# Designing an antibody Fv against ribonuclease P protein

The target was the ribonuclease P protein component from a Legionellales bacterium: MTASYLREGFRFYNRLQRPTEFAAVFASNNKSSDEVFLFLARKNGTDIARLGVTVPKRHITKAVDRNRAKRIIRESFRLQKKKLKGMDVVVLVKKEINKNKSKYADALNRHWEKVTE

The starting Fv, with VH and VL each numbered sequentially, was: VH: DVQLQESGPSLVKPSQTLSLTCSVTGDSDEYSRRSWIRKFPGNRLEYMGFVLTPEITAYNPSLKSRISITRDTSKNQYYLDLNSVTTEDTATYYCANGNLEYWGQGTLVTVSA VL: DIVLTQSPATLSVTPGNSVSLSCRASQSVLESLHWYQQKSHESPRLLIKYASQSMSGIPSRFSGSGSGTDFTLSINSVETEDFGMYFCQQSFGDPFTFGGGTKLEIK

Structure prediction before any mutation:
């Protein structure tokens, strides 16, 4: 049997999609921030981890660079999904991200840890 | 310590736009939420909405498209615009920080012909 | 909207006695329920955040408890400066909502 329908990963139910879902997380006081990232998180009352990523055009003007930033964050989230169960998290990118994605792995992991404390 | 202070008119005519300013000191973080709350006669409080960044705002659905909250980070100020007011918008208006720990003094705005 | 129902609407108490104020939510808000005090001609003052976490500088006679839909603010040995309005507020759902308040007054 193929596992394509049962594949673990970053699924649609792991995404914040509605403006009201984003608003609820943006209103949270559970915050971790550095010069590149703002993390906001809240408990969602379920067993599912959800992520929203916001990359303002005024911070990263090229669409290809915004999409790369989103992919870096989503990959990091996917690896942390078990720890993040029951959390809605929004990540706002404050500035340009270096193309070498390995430079951000430790910072992202510190933020995931901080918001789950 | 964070301090917030509301300013603006105390009397507005029906159908006009109510415009208020909140001046903030002691917190210049451009990624701190800035909120507006109002208290009606009879002690009912209503959360109106917040601004975080120019792209990220959230408004109470009860205010629909009448409300706009904006900020000017260079002045450390943020603003409430409430369009098409009626006498039902008479209230004391408060600005507050994101976790609603620090509030301004409040300013009474009366909507009257 | 998540409705917060506070009871009683008015609570008369002799200073030195203890009281409990109730806040009930129309649906679960987890622990995202906060308590404010508002005295005449003052702004609201945050007392308790996240159901039970006292703010710095709040007298120890104030305490909060509850989760989900039922929440309580307790004041042990009420003092004269405690009289005023008390509001609960939830930050789980959009929009944030407040309860209708409980007036604590001298008996």
């Amino acid at each position: 049997m193929t596992a394509s329908y049962l594949r673990e990963g970053f699924r649609f139910y792991n995404r914040l999609q509605r403006p009201t879902e984003f608003a609820a997380v943006f209103a949270s006081n559970n915050k971790s921030s550095d010069e590149v990232f703002l993390f906001l998180a809240r408990k969602n009352g379920t067993d599912i981890a959800r992520l929203g990523v916001t990359v303002p055009k005024r911070h990263i003007t090229k669409a290809v660079d915004r999409n790369r930033a989103k992919r870096i964050i989503r990959e990091s989230f996917r690896l942390q999904k078990k720890k993040l169960k029951g959390m809605d998290v929004v990540v706002l990118v404050k500035k340009e991200i270096n193309k070498n994605k390995s430079k951000y792995a430790d910072a992202l992991n510190r933020h995931w840890e901080k918001v789950t404390e | 310590d964070v301090q917030l202070q509301e300013s603006g008119p105390s009397l507005v005519k029906p159908s006009q736009t109510l415009s208020l300013t909140c001046s903030v000191t002691g917190d210049s973080d451009e990624y701190s939420r800035r909120s507006w709350i109002r208290k009606f006669p009879g002690n009912r409080l209503e959360y109106m909405g917040f601004v975080l960044t120019p792209e990220i705002t959230a408004y109470n659905p009860s205010l629909k498209s009448r409300i706009s909250i904006t900020r000017d980070t260079s002045k450390n100020q943020y603003y409430l615009d409430l369009n098409s007011v009626t006498t039902e918008d008479t209230a004391t208006y408060y600005c507050a920080n994101g976790n609603l720990e620090y509030w301004g003094q409040g300013t009474l705005v009366t909507v009257s012909a | 909207d998540i409705v917060l129902t506070q009871s009683p609407a008015t609570l008369s108490v002799t200073p030195g006695n203890s009281v409990s104020l109730s806040c009930r939510a129309s649906q679960s808000v987890l622990e995202s329920l906060h308590w404010y005090q508002q005295k005449s001609h003052e702004s609201p003052r945050l007392l308790i955040k996240y159901a039970s976490q006292s703010m710095s500088g709040i007298p120890s006679r104030f305490s909060g408890s509850g989760s989900g839909t039922d929440f309580t603010l307790s004041i042990n040995s009420v003092e004269t400066e405690d009289f005023g309005m008390y509001f609960c507020q939830q930050s789980f759902g959009d929009p944030f909502t407040f309860g209708g308040g409980t007036k604590l007054e001298i008996k």

All structures and effects on binding here were predicted by computation rather than measured.

Design 1. VH Arg33 to Phe replaced a CDR-H1 residue that hydrogen-bonded to target Asn29 and the backbone of Phe26, Ala27 and Ser28. Binding was predicted to be about the same, so Arg stayed. The Fv shifted, and the ring lay against target Ala23, Phe26 and Ala27. A new salt bridge from VH Glu30 to target Arg58 may have helped offset the lost bonds.

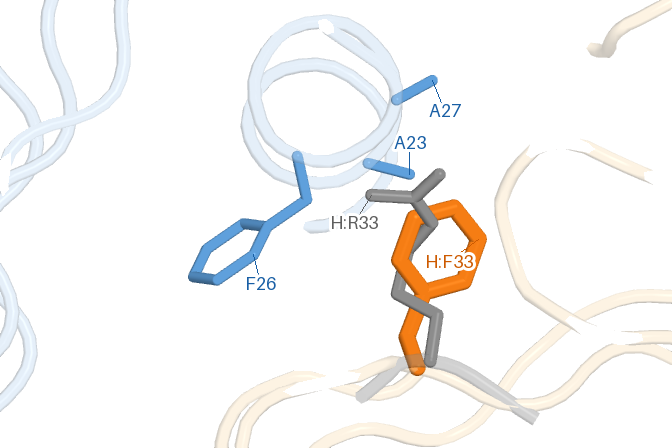
VH Arg33 to Phe near target Ala23, Phe26 and Ala27, with the old binder laid onto the new pose (old side chain gray, new orange, target blue). Here and below, any dashes link polar atoms that lie close in one sampled model; the description keeps to bonds found in a majority of the models.

Design 2. VH Tyr31 to Leu came with VH Thr53 to Leu. The CDR-H1 tyrosine had hydrogen-bonded to target His59 and rested on Leu38, Leu92 and Lys94, while the CDR-H2 threonine grazed target Arg58 and Leu92. The pair seemed to hurt predicted binding. VH Leu31 lost target His59 and Leu92, and VH Leu53 made only glancing contacts, probably too little to compensate.

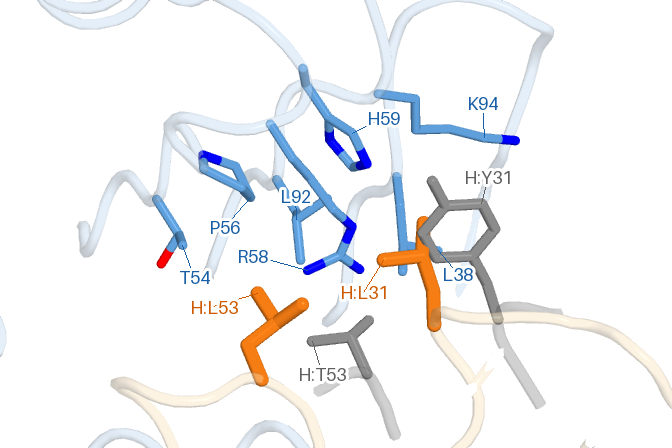
VH Tyr31 to Leu and Thr53 to Leu near target Leu38, Arg58, His59 and Leu92.

Design 3. VH Arg33 to Ile, Phe50 to Val, Thr53 to Tyr and Glu55 to Gln were combined. VH Arg33 and Phe50 had covered target Phe26 and Ala27, and VH Glu55 had formed a salt bridge with target Arg58. According to the prediction, this Fv held the target less well. It shifted, and although VH Ile33 met target Phe26 and VH Tyr53 reached target Pro56, VH Val50 and Gln55 found no stable partner.

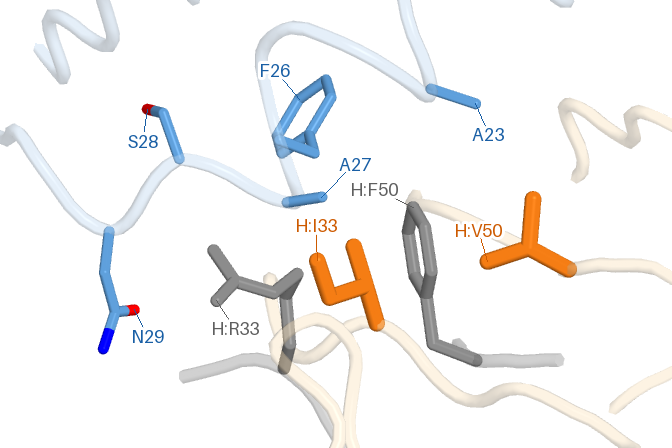
VH Arg33 to Ile and Phe50 to Val near target Phe26, Ala27 and Asn29.

Design 4. VH Thr53 to Ile and Ala58 to Ser changed two CDR-H2 residues, the first skimming target Arg58 and Leu92, the second target Ala23. The modelled interaction was stronger than at the start, making this the best design so far. VH Ile53 settled against target Leu92, while the serine stayed peripheral. Added hydrophobic contact was a plausible cause, though neither substitution was tested alone.

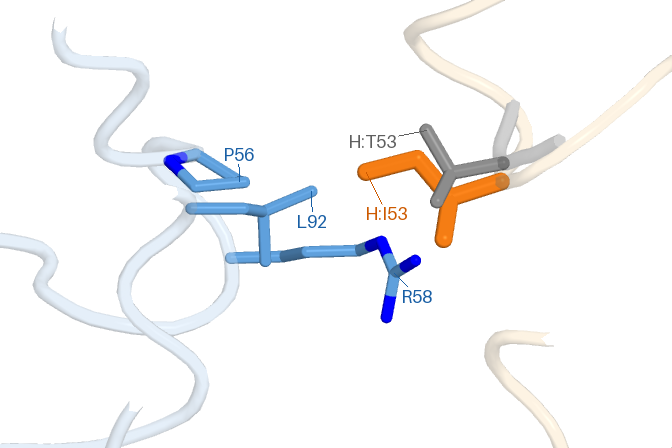
VH Thr53 to Ile near target Pro56, Arg58 and Leu92.

Design 5. VH Tyr31 to Trp and Ile53 to Arg replaced two residues touching target Leu92, with the tyrosine also bonded to target His59. I read the prediction as a large loss for binding. The tryptophan gained a bond from its backbone to target Lys31 but lost His59. The arginine sat near target Arg58, where the positive charges probably repelled each other.

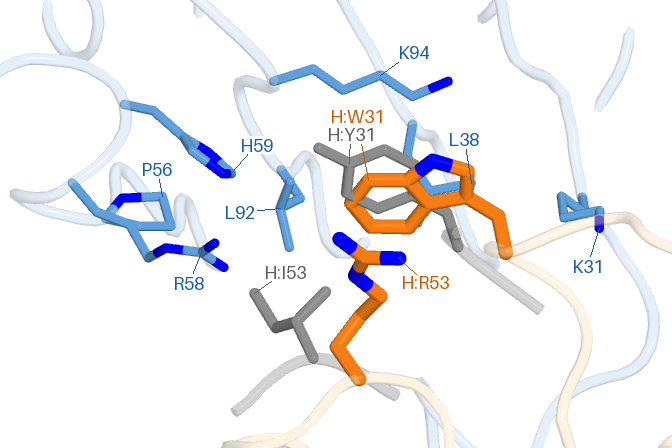
VH Tyr31 to Trp and Ile53 to Arg near target Lys31, Arg58, His59 and Leu92.

Design 6. VH Glu55 to Leu changed only the CDR-H2 partner of target Arg58. With this substitution, binding was expected to be compromised. Leucine made no lasting target contact, which suggested that the negative charge and its salt bridge were what made this position useful.

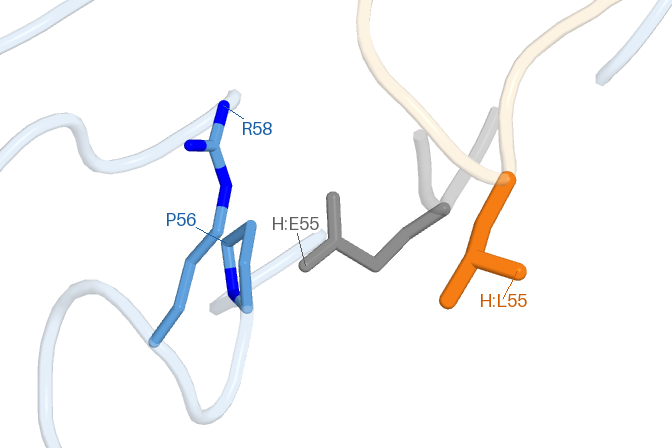
VH Glu55 to Leu near target Pro56 and Arg58.

Design 7. VL Asp94 to Pro altered a CDR-L3 residue lying against target Ala23. The change appeared to help in the model and was carried forward. Proline touched both Ala23 and Ala24 on the target helix. Its compact, rigid ring probably suited those methyl groups better than a carboxylate did.

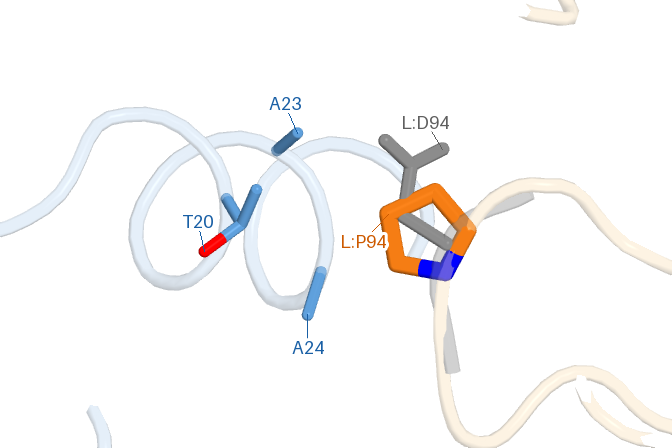
VL Asp94 to Pro near target Thr20, Ala23 and Ala24.

Design 8. VH Ser32 to Arg lengthened a CDR-H1 residue that brushed target Lys31. The prediction left the Fv no better or worse at holding the target, and design 7 stood. The arginine brought its positive charge close to that lysine, apparently at little net cost.

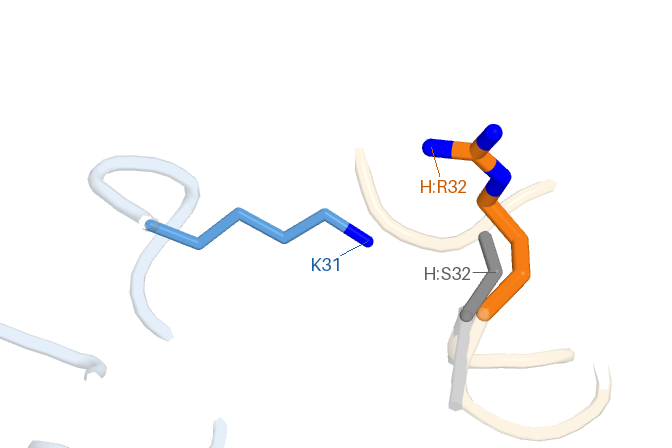
VH Ser32 to Arg beside target Lys31.

Design 9. VH Ser32 to Arg returned alongside VL Ser32 to Asn, Ser54 to Leu and Ser91 to Gln. None of these VL serines, one per CDR, had consistently touched the target. The computed interaction was stronger than that of design 7, and all four substitutions were kept. VL Gln91 grazed target Ala27 and Arg42, VH Phe50 gained target Ala23, and VL Phe92 gained target Asn44, but VH Arg33 lost hydrogen bonds. These mixed changes did not clearly explain the gain.

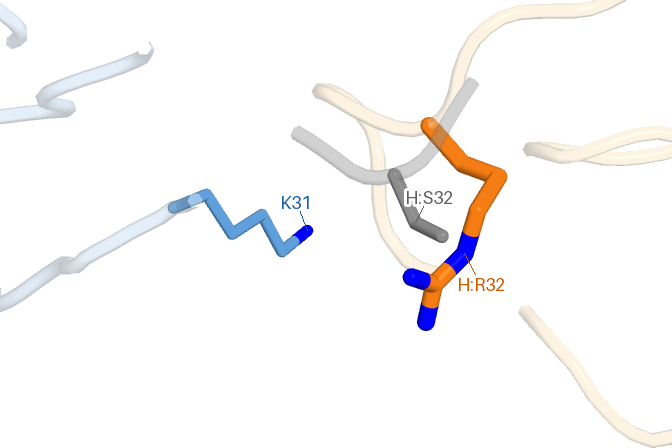
VH Ser32 to Arg, one of this design's substitutions, beside target Lys31.

Design 10. VH Tyr31 to Phe, Arg32 to Lys and Phe50 to Arg joined VL Tyr50 to Leu. The VH and VL tyrosines had bonded to target His59 and the Asn29 backbone, respectively, and VH Phe50 had touched target Ala23 and Phe26. I took the result as a major loss in predicted binding. Both tyrosine hydrogen bonds vanished, which may have outweighed a new one from VH Arg50 to the target Ala23 backbone. VH Lys32 remained near target Lys31.

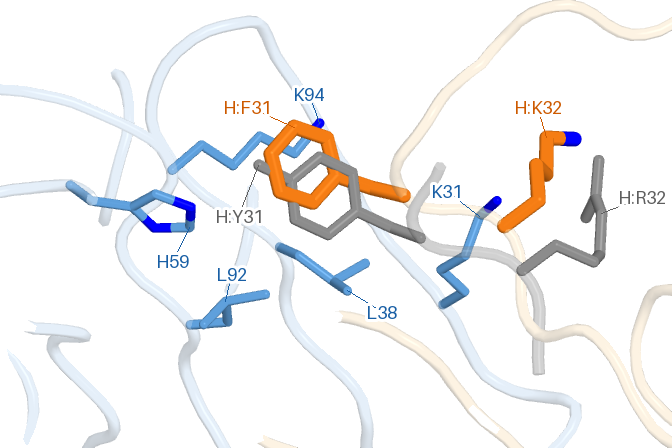
VH Tyr31 to Phe and Arg32 to Lys near target Lys31, His59 and Leu92.

Design 11. VH Phe50 to Gln and Ile56 to Tyr accompanied VL Glu31 to Lys and Tyr50 to Trp. Both VH residues had leaned on target Phe26, while the VL pair brushed target Lys43 and held Asn29, respectively. Binding was predicted to be severely compromised. VH Tyr56 bonded to target Thr54 and VH Gln50 to the target Ala23 backbone, but neither new VL residue engaged, and VH Tyr31 lost its bond to target His59. The new contacts apparently could not replace the old.

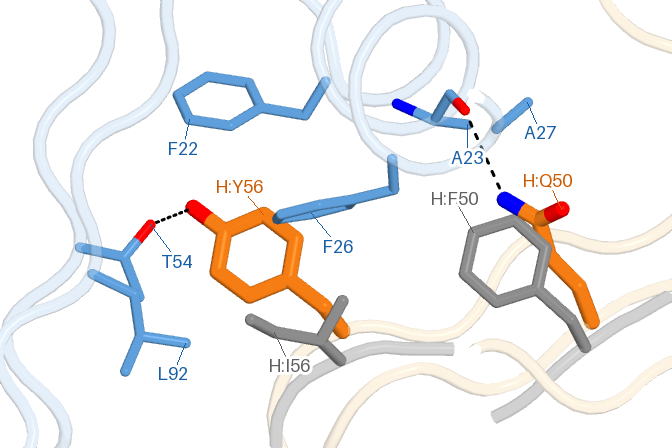
VH Ile56 to Tyr and Phe50 to Gln near target Phe22, Ala23, Phe26 and Thr54.

Design 12. VH Leu52 to Phe and Ser58 to Ile enlarged CDR-H2 residues that touched target Phe26 and grazed Ala23, respectively. The pair seemed to do nothing for predicted binding and was dropped. The phenylalanine also reached target Leu38 and Leu40, and the isoleucine pressed against target Ala23. Why the extra packing brought no benefit was unclear.

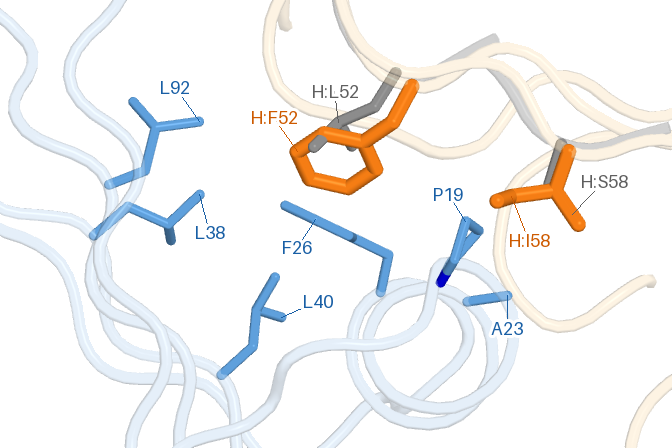
VH Leu52 to Phe and Ser58 to Ile near target Ala23, Phe26, Leu38 and Leu40.

Design 13. VH Tyr31 to Met and VL Pro94 to Leu replaced the partner of target His59 and a ring that by now rested on target Thr20 and Ala24. According to the model, the Fv became far worse at holding the target. Methionine lost target His59 and Leu92, much as leucine had in design 2, while VL Leu94 traded target Thr20 for Ala23. Losing either ring could have contributed.

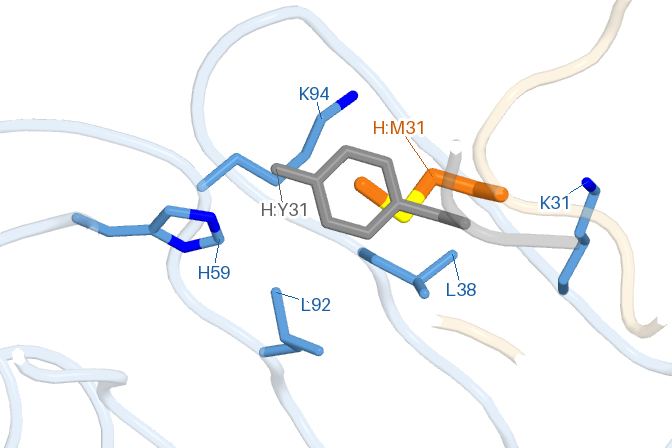
VH Tyr31 to Met near target Leu38, His59, Leu92 and Lys94.

Design 14. VH Ile53 to Thr, VL Gln91 to Ser and VL Pro94 to Asp restored starting residues, and VL Phe96 to Leu was added. VH Ile53 had been touching target Pro56, and VL Phe96 target Ala27. The modelled interaction was much weaker than that of the best design so far. Contact thinned at all four positions, with VL Asp94 touching only target Ala23, so lost packing was a likely cause.

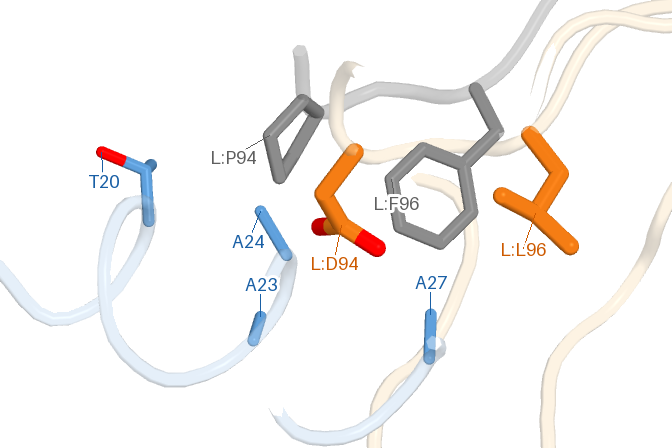
VL Pro94 to Asp and Phe96 to Leu near target Thr20, Ala23, Ala24 and Ala27.

Design 15. VH Arg33 to Phe was tried again, now with the arginine resting on target Ala27 and bonded to its backbone. As I saw it, this was a large predicted loss. The ring touched target Phe26 and Ala27 but could not donate that bond, and VL Phe92 lost target Asn44. In design 1, the shifted pose and new salt bridge may have cushioned the same substitution.

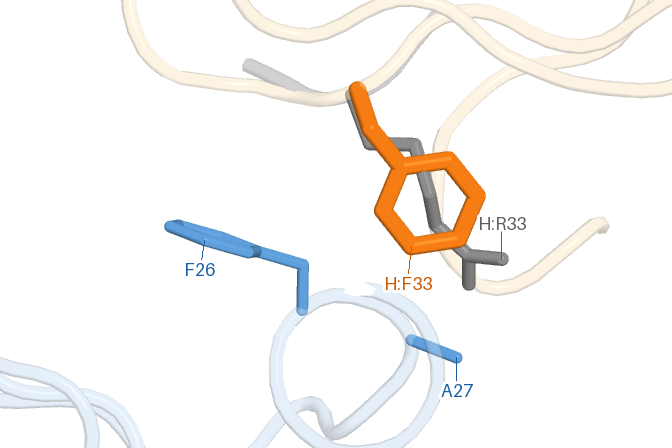
VH Arg33 to Phe near target Phe26 and Ala27.

Design 16. VH Arg33 to Pro, Ile53 to Val and Leu100 to Ala came with VL Phe92 to Tyr. The first two had touched target Ala27 and Pro56, the CDR-H3 leucine had no regular partner, and VL Phe92 had met target Arg42 and Asn44. Binding was expected to suffer. VH Pro33 and Val53 hardly reached the target, and VL Tyr92 kept target Arg42 but lost Asn44. No single substitution could be blamed.

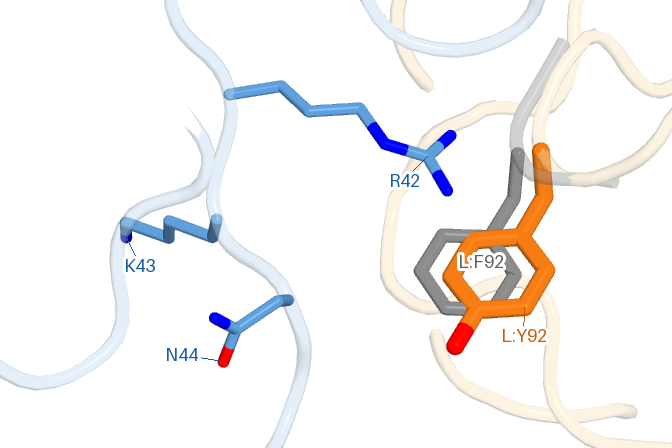
VL Phe92 to Tyr near target Arg42, Lys43 and Asn44.

Design 17. VH Arg33 to Met put a flexible, uncharged side chain in place of the one bonded to target Ala27. The change seemed to hurt computed binding. Methionine lay against target Phe26 and Ala27 without the hydrogen bond, while VH Phe50 lost target Phe26 and VH Asn99 lost target Asn29. In this pose, packing alone appeared insufficient.

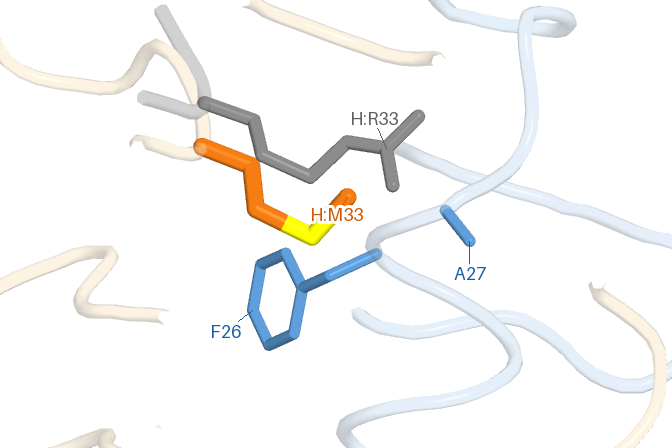
VH Arg33 to Met near target Phe26 and Ala27.

Design 9 was the best overall, with predicted binding far better than at the start. It carried VH Ser32 to Arg, Thr53 to Ile and Ala58 to Ser, plus VL Ser32 to Asn, Ser54 to Leu, Ser91 to Gln and Asp94 to Pro.

Its sequence was: VH: DVQLQESGPSLVKPSQTLSLTCSVTGDSDEYRRRSWIRKFPGNRLEYMGFVLIPEITSYNPSLKSRISITRDTSKNQYYLDLNSVTTEDTATYYCANGNLEYWGQGTLVTVSA VL: DIVLTQSPATLSVTPGNSVSLSCRASQSVLENLHWYQQKSHESPRLLIKYASQLMSGIPSRFSGSGSGTDFTLSINSVETEDFGMYFCQQQFGPPFTFGGGTKLEIK

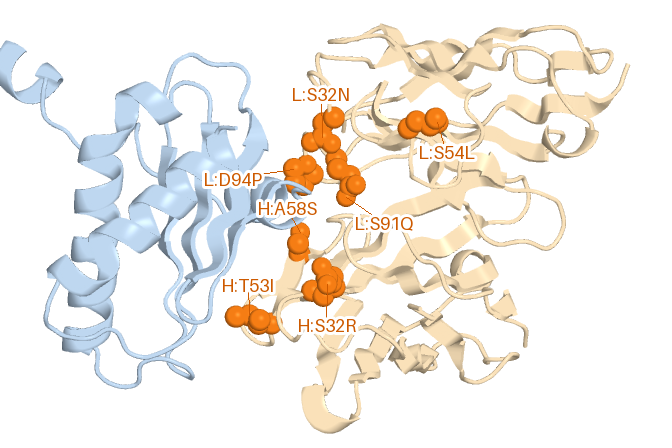
The final complex, with the target pale blue, the Fv pale orange and side chains that differ from the start as orange spheres.

The predictions favored nonpolar cover for the target's helical face from Thr20 to Ala27, supplied by VH Phe50, Leu52 and Ile56 and VL Pro94 and Phe96. They also favored a hydrogen-bond donor, VH Arg33, facing that helix's backbone, and an acid, VH Glu55, facing target Arg58. Evidence from combined substitutions, which was less direct, pointed to VH Tyr31 for bonding to target His59 and covering Leu92, hydrophobic VH Ile53 near target Pro56, VL Tyr50 at target Asn29, and VL Phe92 at target Arg42 and Asn44.

The predictions argued against trading those polar partners for purely hydrophobic side chains, and probably against placing a positive charge beside target Arg58. Extra bulk in CDR-H2 added contacts without improving predicted binding.